The target is a tetratricopeptide repeat protein from Methanosarcina, possibly a single domain of it. The binding site spans several of its helices and a few loop residues, mixing hydrophobic, polar and charged side chains.

Target sequence: MARSKVKNLLLLKQIHSAVTQIKKGKLDKALDTLDKAEKSAKQAKSTDALYYILFTRGGILYSAKEYDRALKTYEKALKVGSELLENDPENTDYQHYMGTTLSNMGNLLRKKGEVDRAVESYSSARKIYSDLITKDPENAVYRSYAGENLNNYGYLLLEVGSPDSACEIQTEAVEIYEKLFEEKPDNLGYQAELSVALSQLGSCLKQQAPEDTESAKKTLERALEMQEKLLTQQPENEKLREATTLTKERLEGL

Starting design, a 66-residue minibinder with three helices: MSEFVEEIKEILEDVMDAPPDMIDALFHFIRFVVEEQIEDGRIDEAAAEVAERLADYYRRKHEDRR

Predicted structure:
């Protein structure tokens, strides 16, 4: 039994190597590295390492648009994460990993058009982050991930024509990112996520009350102002440019 | 400073621009690795403290860029 004990340092180095290989455009090599790491973690019965390897693999597959494989990998990660929580139910790190995995699955399921499953995944992530925030109300990481999940969830609700639910979700996201923005006004990510939350809130306000355009207009104009300022600071940010274009389209549709 | 601390720093520097979810998971896994190294007697408490401070510093730096 030559490999009955594999130290987590070796597994950490393998995860690092796979991330580096992806940055160099070597997808197949990165996946092969993670396959070897997964086998080693299983042999060592390192459930923690197995979770991190599966989560990393899922993220790589998602970035490569291998959505079916990413979803299957995230389902395995959830199973492993559930086992970790059974043995350590108060572990906030494991709870956090489950929340991020469920949120990513929601995004995947939305792209696949599986609406009911996407709602279930986003809702489960929302509950996990609500519980984490209750335990540690000042944790900016938990609040930020909660807000990101809400922005993606609200986007789905807008797509399927559920404006009352979308407004509820987007109001919560705005409240989260308003406070994060107040705490760290120079954090460009918080500003970007707040602008997305405002843009989506404006859109759901229009769907909710089509004859009352003033509230939607004010909300969308604030979002656009923030996005245009952010673009002067990040002119190469394609995600921000796409979000800004969407906000402009929403304003024009009033 | 120990070879371990330098390895952790190099890993953190290399992954600063990776997606937030992957970096966040990496930070937490580093904490498990530090505990294992202490348990095995491969690093002392001082090196463990430095490694944890480095991870925390790079996590904050990543959050500010986000």
């Amino acid at each position: 039994m030559a490999r009955s004990k594999v130290k987590n340092l070796l597994l950490l180095k393998q995860i690092h190597s796979a991330v580096t290989q992806i940055k160099k455009g070597k997808l197949d090599k990165a996946l092969d590295t993670l396959d070897k790491a997964e086998k080693s973690a299983k042999q060592a019965k390192s459930t923690d390492a197995l979770y991190y390897i599966l989560f990393t693999r899922g993220g790589i597959l998602y970035s490569a648009k291998e959505y079916d494989r990413a979803l299957k990998t995230y389902e395995k990660a959830l199973k492993v994460g559930s086992e970790l929580l059974e043995n350590d139910p108060e572990n906030t790190d494991y709870q956090h990993y489950m929340g991020t995995t469920l949120s990513n699955m929601g995004n995947l399921l939305r792209k696949k058009g599986e609406v009911d499953r996407a709602v279930e995944s986003y809702s489960s992530a929302r509950k996990i982050y609500s519980d984490l925030i209750t335990k540690d109300p000042e944790n900016a990481v938990y609040r930020s991930y909660a807000g990101e999940n809400l922005n993606n969830y609200g986007y789905l609700l807008l797509e399927v024509g559920s404006p009352d639910s979308a407004c509820e979700i987007q109001t919560e996201a705005v409240e989260i990112y308003e406070k994060l923005f107040e705490e760290k006004p120079d954090n460009l990510g918080y500003q970007a996520e707040l602008s997305v939350a405002l843009s989506q809130l404006g859109s759901c306000l229009k769907q909710q009350a089509p004859e009352d355009t003033e509230s939607a207009k004010k909300t969308l104009e604030r979002a656009l102002e923030m996005q245009e300022k952010l673009l002067t600071q990040q002119p190469e940010n394609e995600k921000l440019r796409e979000a800004t274009t969407l906000t402009k389209e929403r304003l024009e549709g009033l | 400073m120990s070879e371990f601390v330098e390895e952790i720093k190099e890993i953190l520097e290399d992954v600063m621009d990776a997606p937030p979810d992957m970096i966040d998971a990496l930070f937490h896994f580093i904490r498990f690795v530090v505990e294992e190294q202490i348990e095995d007697g491969r690093i002392d408490e001082a090196a463990a403290e430095v490694a944890e401070r480095l991870a925390d510093y790079y996590r904050r730096k990543h959050e500010d860029r986000r």

All structures and outcomes here are computed, and none has been tested in the laboratory. Each variant is built from, and compared with, the best design so far, called the current lead. Substitutions always refer to the binder.

## Position 59

What does R59K do in helix 3? It is predicted to destabilize the complex. The arginine only grazes target V141, and the lysine has no lasting contact. Elsewhere, binder L26 replaces V15 against target V19, among other shifts, but nothing clearly explains the loss. The starting design stays.

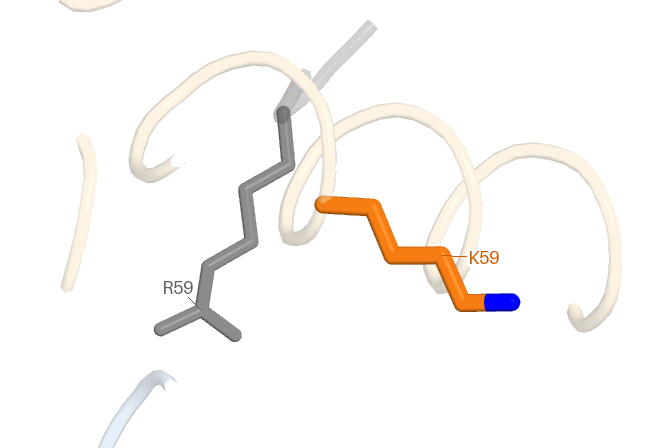
R59K, with the old binder overlaid on the new pose and no target residue near enough to draw; close-ups show old side chains in gray, new ones in orange and target residues in blue. Dashes in these pictures mark polar contacts in a single prediction; the discussion ignores those that don't recur across predictions.

## Positions 11, 14 and 29

How does I11P + D14Q + F29L fare? It underperforms badly in silico and is dropped. In helix 1, I11 lies against target L12 and H16, and D14 hydrogen-bonds to that histidine. F29, in helix 2, sits among target residues including L12, A49 and Y52. The variant cannot be placed reliably. Proline may disrupt helix 1, but the three effects cannot be separated.

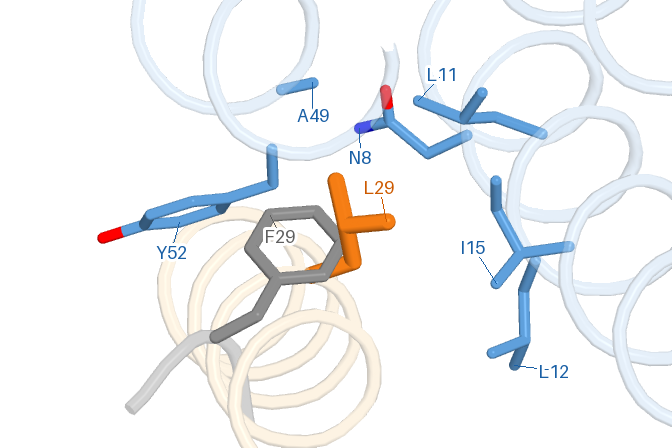
F29L with target N8, L11, L12, I15, A49 and Y52.

## Position 32

What happens with F32V in helix 2? Predicted binding is stronger. The phenylalanine touches target D48, Y52 and Y94, while valine keeps only D48. Since less contact does better, the ring may be too bulky here. This variant becomes the current lead.

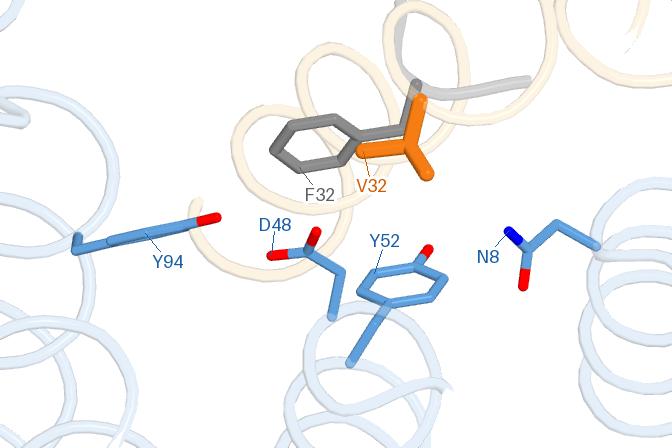
F32V with target N8, D48, Y52 and Y94.

## Position 15

What is the effect of V15N in helix 1? It is predicted to stabilize the complex and is carried forward. Valine rests on target V19, whereas asparagine merely brushes H16 and V19. Binder D21 gains contact with target T100 and D24 a hydrogen bond to H96, though F29 loses I15. The benefit may come from this resettling of helix 2.

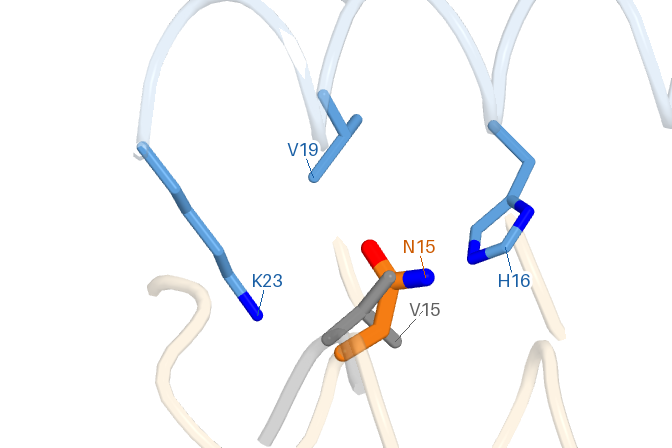
V15N with target H16, V19 and K23.

## Alanine at 32

How does V32A compare? The predicted effect is negative, so valine stays. Alanine still touches target D48, but binder E36 loses a hydrogen bond to target N8. Together with the phenylalanine result, this suggests that a medium-sized side chain fits best.

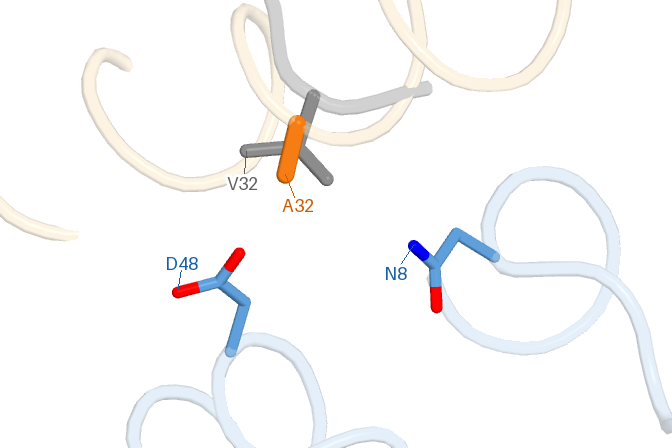
V32A with target N8 and D48.

## Position 31

What follows from R31K in helix 2? It is predicted to be harmless, with no gain, and is not kept. Arginine forms a salt bridge with target D93, which lysine hardly reaches. That bridge appears to contribute little.

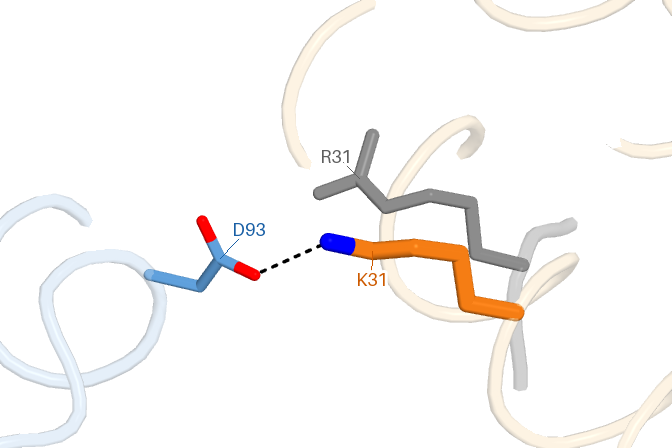
R31K with target D93.

## Position 7

What does E7N do in helix 1? Predicted binding is about the same, and the current lead stands. The glutamate's salt bridge to target K13 gives way to a glancing contact from neutral asparagine. This charge pair seems dispensable, perhaps because water competes for it.

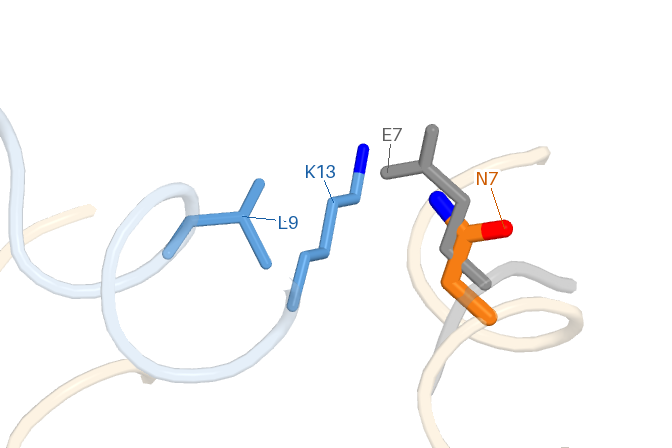
E7N with target L9 and K13.

## Position 29

How does F29L fare alone? It is predicted to destabilize the complex severely and is rejected. Phenylalanine reaches target N8, L11, L12, D48, A49 and Y52, while leucine retains only L12, A49 and Y52. Binder L26 also loses target Y52. Hydrophobicity alone seems insufficient: the pocket probably needs the broad, flat ring.

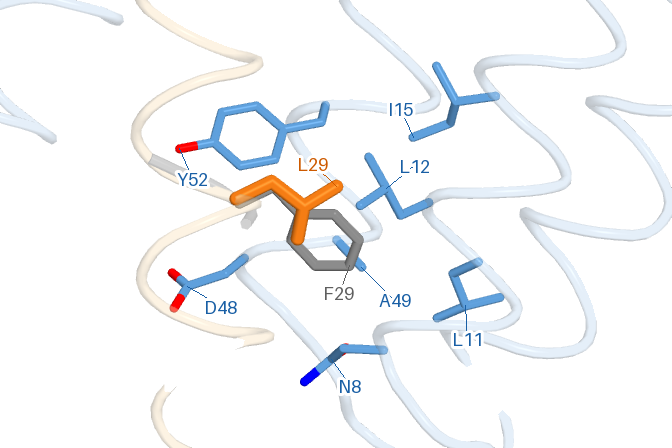
F29L with target N8, L11, L12, I15, D48, A49 and Y52.

## Positions 7, 28 and 32

What comes of E7G + H28K + V32K? Predicted binding is much weaker, so none is kept. G7 loses target K13. In helix 2, K28 trades the histidine's hydrogen bonds to target D48 and D93 for a salt bridge to D93, and K32 pairs with D48. Meanwhile, binder D24, F29 and E36 each lose an interaction. The new charge pairs do not rescue the variant, though no single substitution can be blamed.

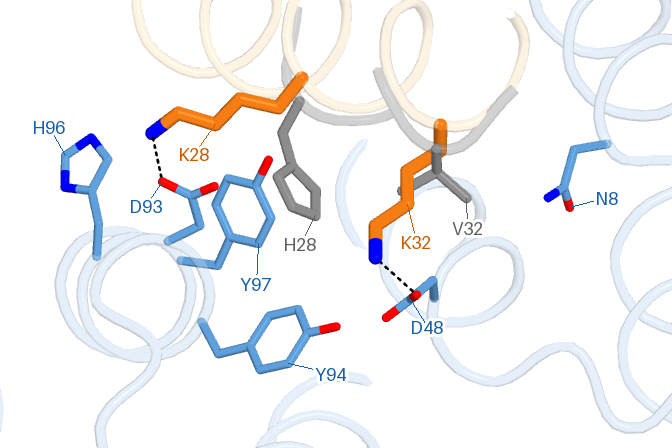
H28K + V32K with target N8, D48, D93, Y94, H96 and Y97.

## Positions 28, 31 and 65

How does H28I + R31K + R65Q compare? It outperforms in silico and becomes the current lead. Isoleucine gives up the histidine's hydrogen bonds but still lies against target D93 and Y97. K31 keeps the salt bridge to D93, and position 65 in helix 3 has no stable contact before or after. Elsewhere, binder D17 pairs with target K23, and E63 hydrogen-bonds to Y190. R31K was neutral alone, so nonpolar contact at 28 is a plausible but unproven cause.

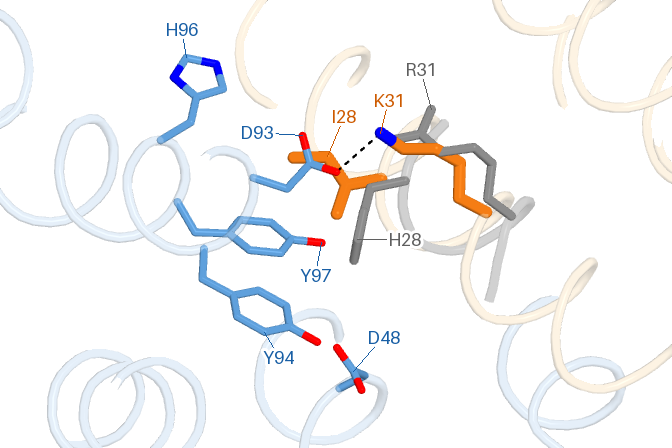
H28I + R31K with target D48, D93, Y94, H96 and Y97.

## Position 37

What happens with Q37T in helix 2? It is predicted to be very harmful and is discarded. Glutamine skims target L9, threonine makes no lasting contact, and binder E36 loses its contact with target K7. These small losses hardly explain so large a drop, although threonine's branching may unsettle the helix.

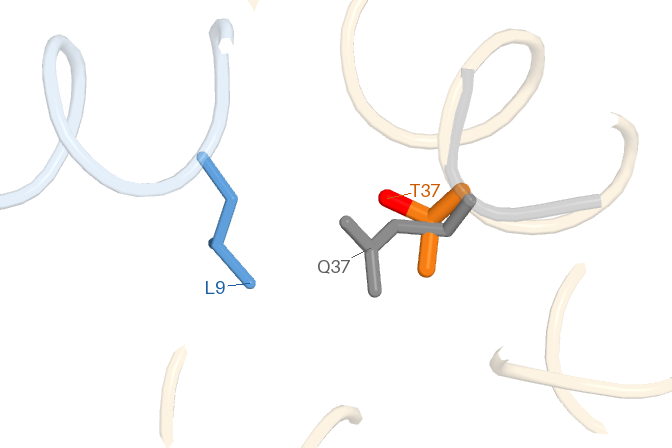
Q37T with target L9.

## Positions 11, 26 and 36

What does I11L + L26F + E36L do? The predicted effect is strongly negative, and the current lead is unchanged. I11 had touched target L12 and H16, L26 had rested on Y52, and E36 had hydrogen-bonded to N8. No dependable binding mode emerges. Leucine's side chain cannot make those hydrogen bonds, but either accompanying substitution could also be responsible.

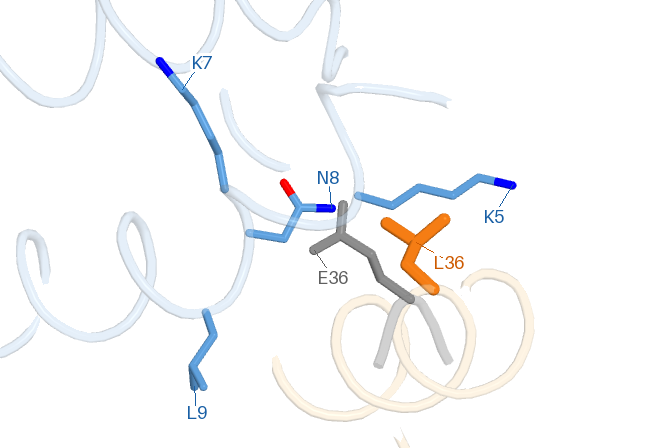
E36L with target K5, K7, N8 and L9.

## Positions 21, 24 and 29

How does D21V + D24Y + F29D fare in helix 2? It underperforms by a wide margin in silico and is set aside. In the current lead, D21 hydrogen-bonds to target N104 and Y145, and D24 to H96 and Y145. The variant's placement is too uncertain to read contacts. It replaces both aspartates and puts a charge in the largely hydrophobic F29 pocket, and any of these could be costly.

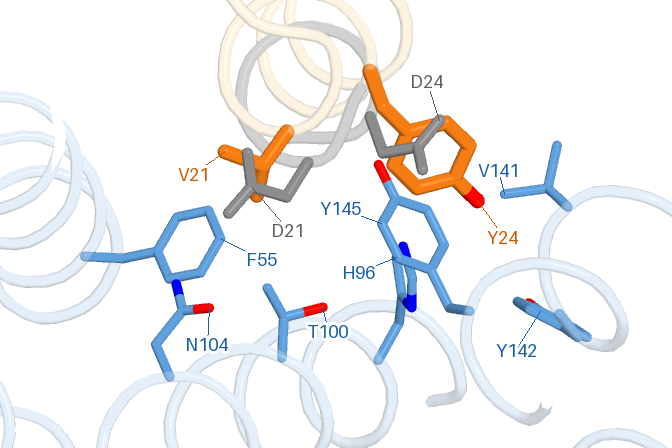
D21V + D24Y with target F55, H96, T100, N104, V141, Y142 and Y145.

## Positions 18, 23 and 52

What is the effect of A18M + I23V + E52R? The combination is predicted to be helpful, and all three are carried forward. In the loop after helix 1, methionine reaches target V19, where alanine had no steady contact. Binder positions 23 and 52, in helices 2 and 3, stay clear of the target. The added hydrophobic contact may explain the gain, but it is not tested alone.

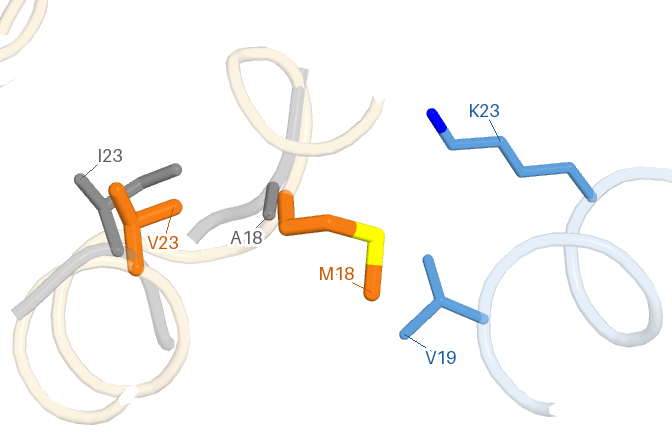
A18M + I23V with target V19 and K23.

## Positions 8, 29 and 36

What comes of I8L + F29G + E36S? Predicted binding is far weaker, and the variant is dropped without yielding a reliable pose. Binder I8, in helix 1, had only grazed target L12. Glycine removes the F29 ring, and serine is probably too short to reproduce E36's contacts with target K7 and N8. The result fits the sensitivity of position 29 without isolating it.

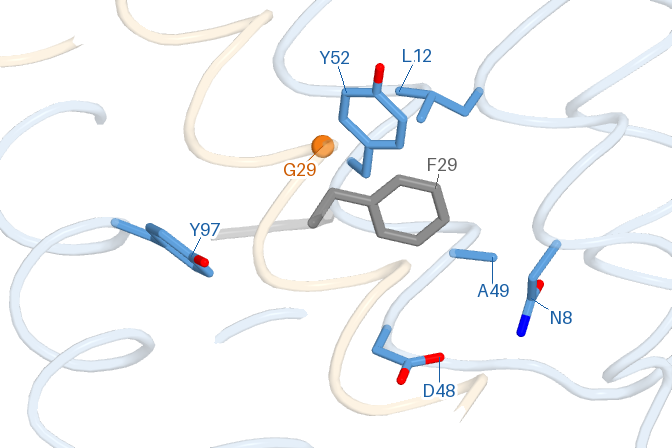
F29G with target N8, L12, D48, A49, Y52 and Y97.

## Positions 18, 28 and 36

How does M18D + I28H + E36D compare? It is predicted to destabilize the complex greatly and is not kept. D18 exchanges contact with target V19 for a salt bridge to K23, and H28 hydrogen-bonds to D93. The shorter D36 keeps one hydrogen bond to target N8 but loses the one to its backbone, and touches K5 instead of K7. Binder D40 loses its salt bridge to K7, and M22 loses target T56. The new polar interactions apparently do not cover these losses.

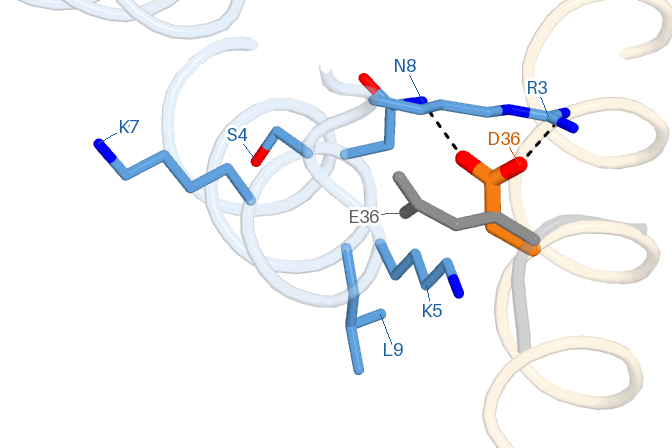
E36D with target R3, S4, K5, K7, N8 and L9.

## Position 42

What does R42A do in the loop after helix 2? The predicted effect is neutral, and the current lead is retained. Neither side chain has a lasting target contact. Binder D24 regains a hydrogen bond to target H96, without evident benefit.

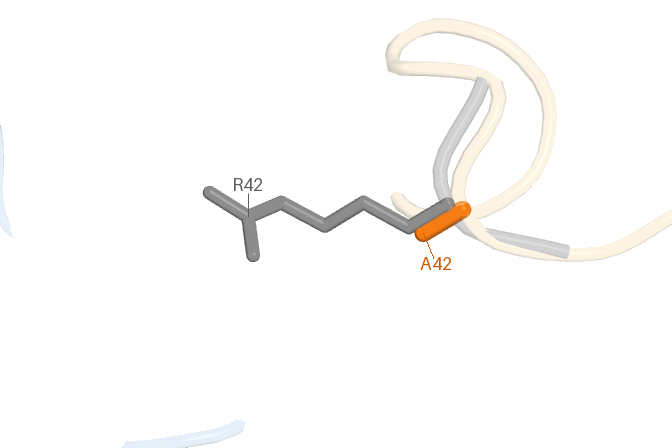
R42A, with no target residue near enough to draw.

## What the predictions favor

The best design carries V15N + A18M + I23V + H28I + R31K + F32V + E52R + R65Q. It far outperforms the start in silico, and its interface is modelled with confidence.

Final sequence: MSEFVEEIKEILEDNMDMPPDMVDALFIFIKVVVEEQIEDGRIDEAAAEVARRLADYYRRKHEDQR

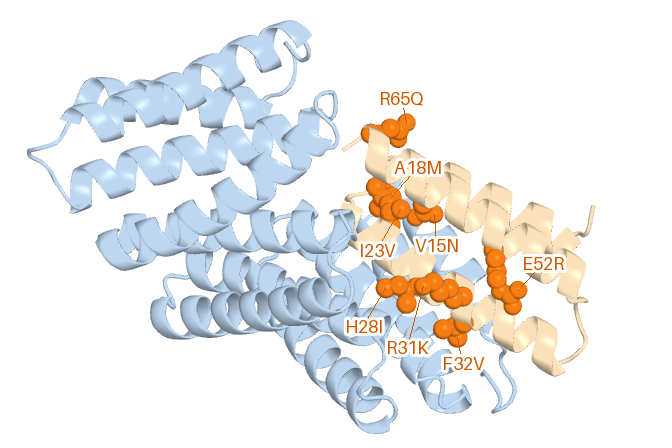
The final complex, with the target in pale blue, the binder in pale orange and substituted side chains as orange spheres.

Helix 2 carries most of the interface. The predictions favor phenylalanine at binder position 29, filling the pocket among target N8, L12, D48, A49 and Y52. They prefer a compact valine at 32 beside target D48, and glutamine over threonine at 37 near target L9.

Other preferences rest on combined substitutions and are less certain: glutamate at 36 for hydrogen bonds to target N8, aspartates at 21 and 24 near target N104 and Y145, and nonpolar side chains at 11, 18 and 28 against target L12, V19 and Y97 respectively. The salt bridges from binder positions 7 and 31 appear to matter less.

The predictions argue against shrinking F29, making position 32 very large or very small, and trading close-fitting contacts for extra charge pairs.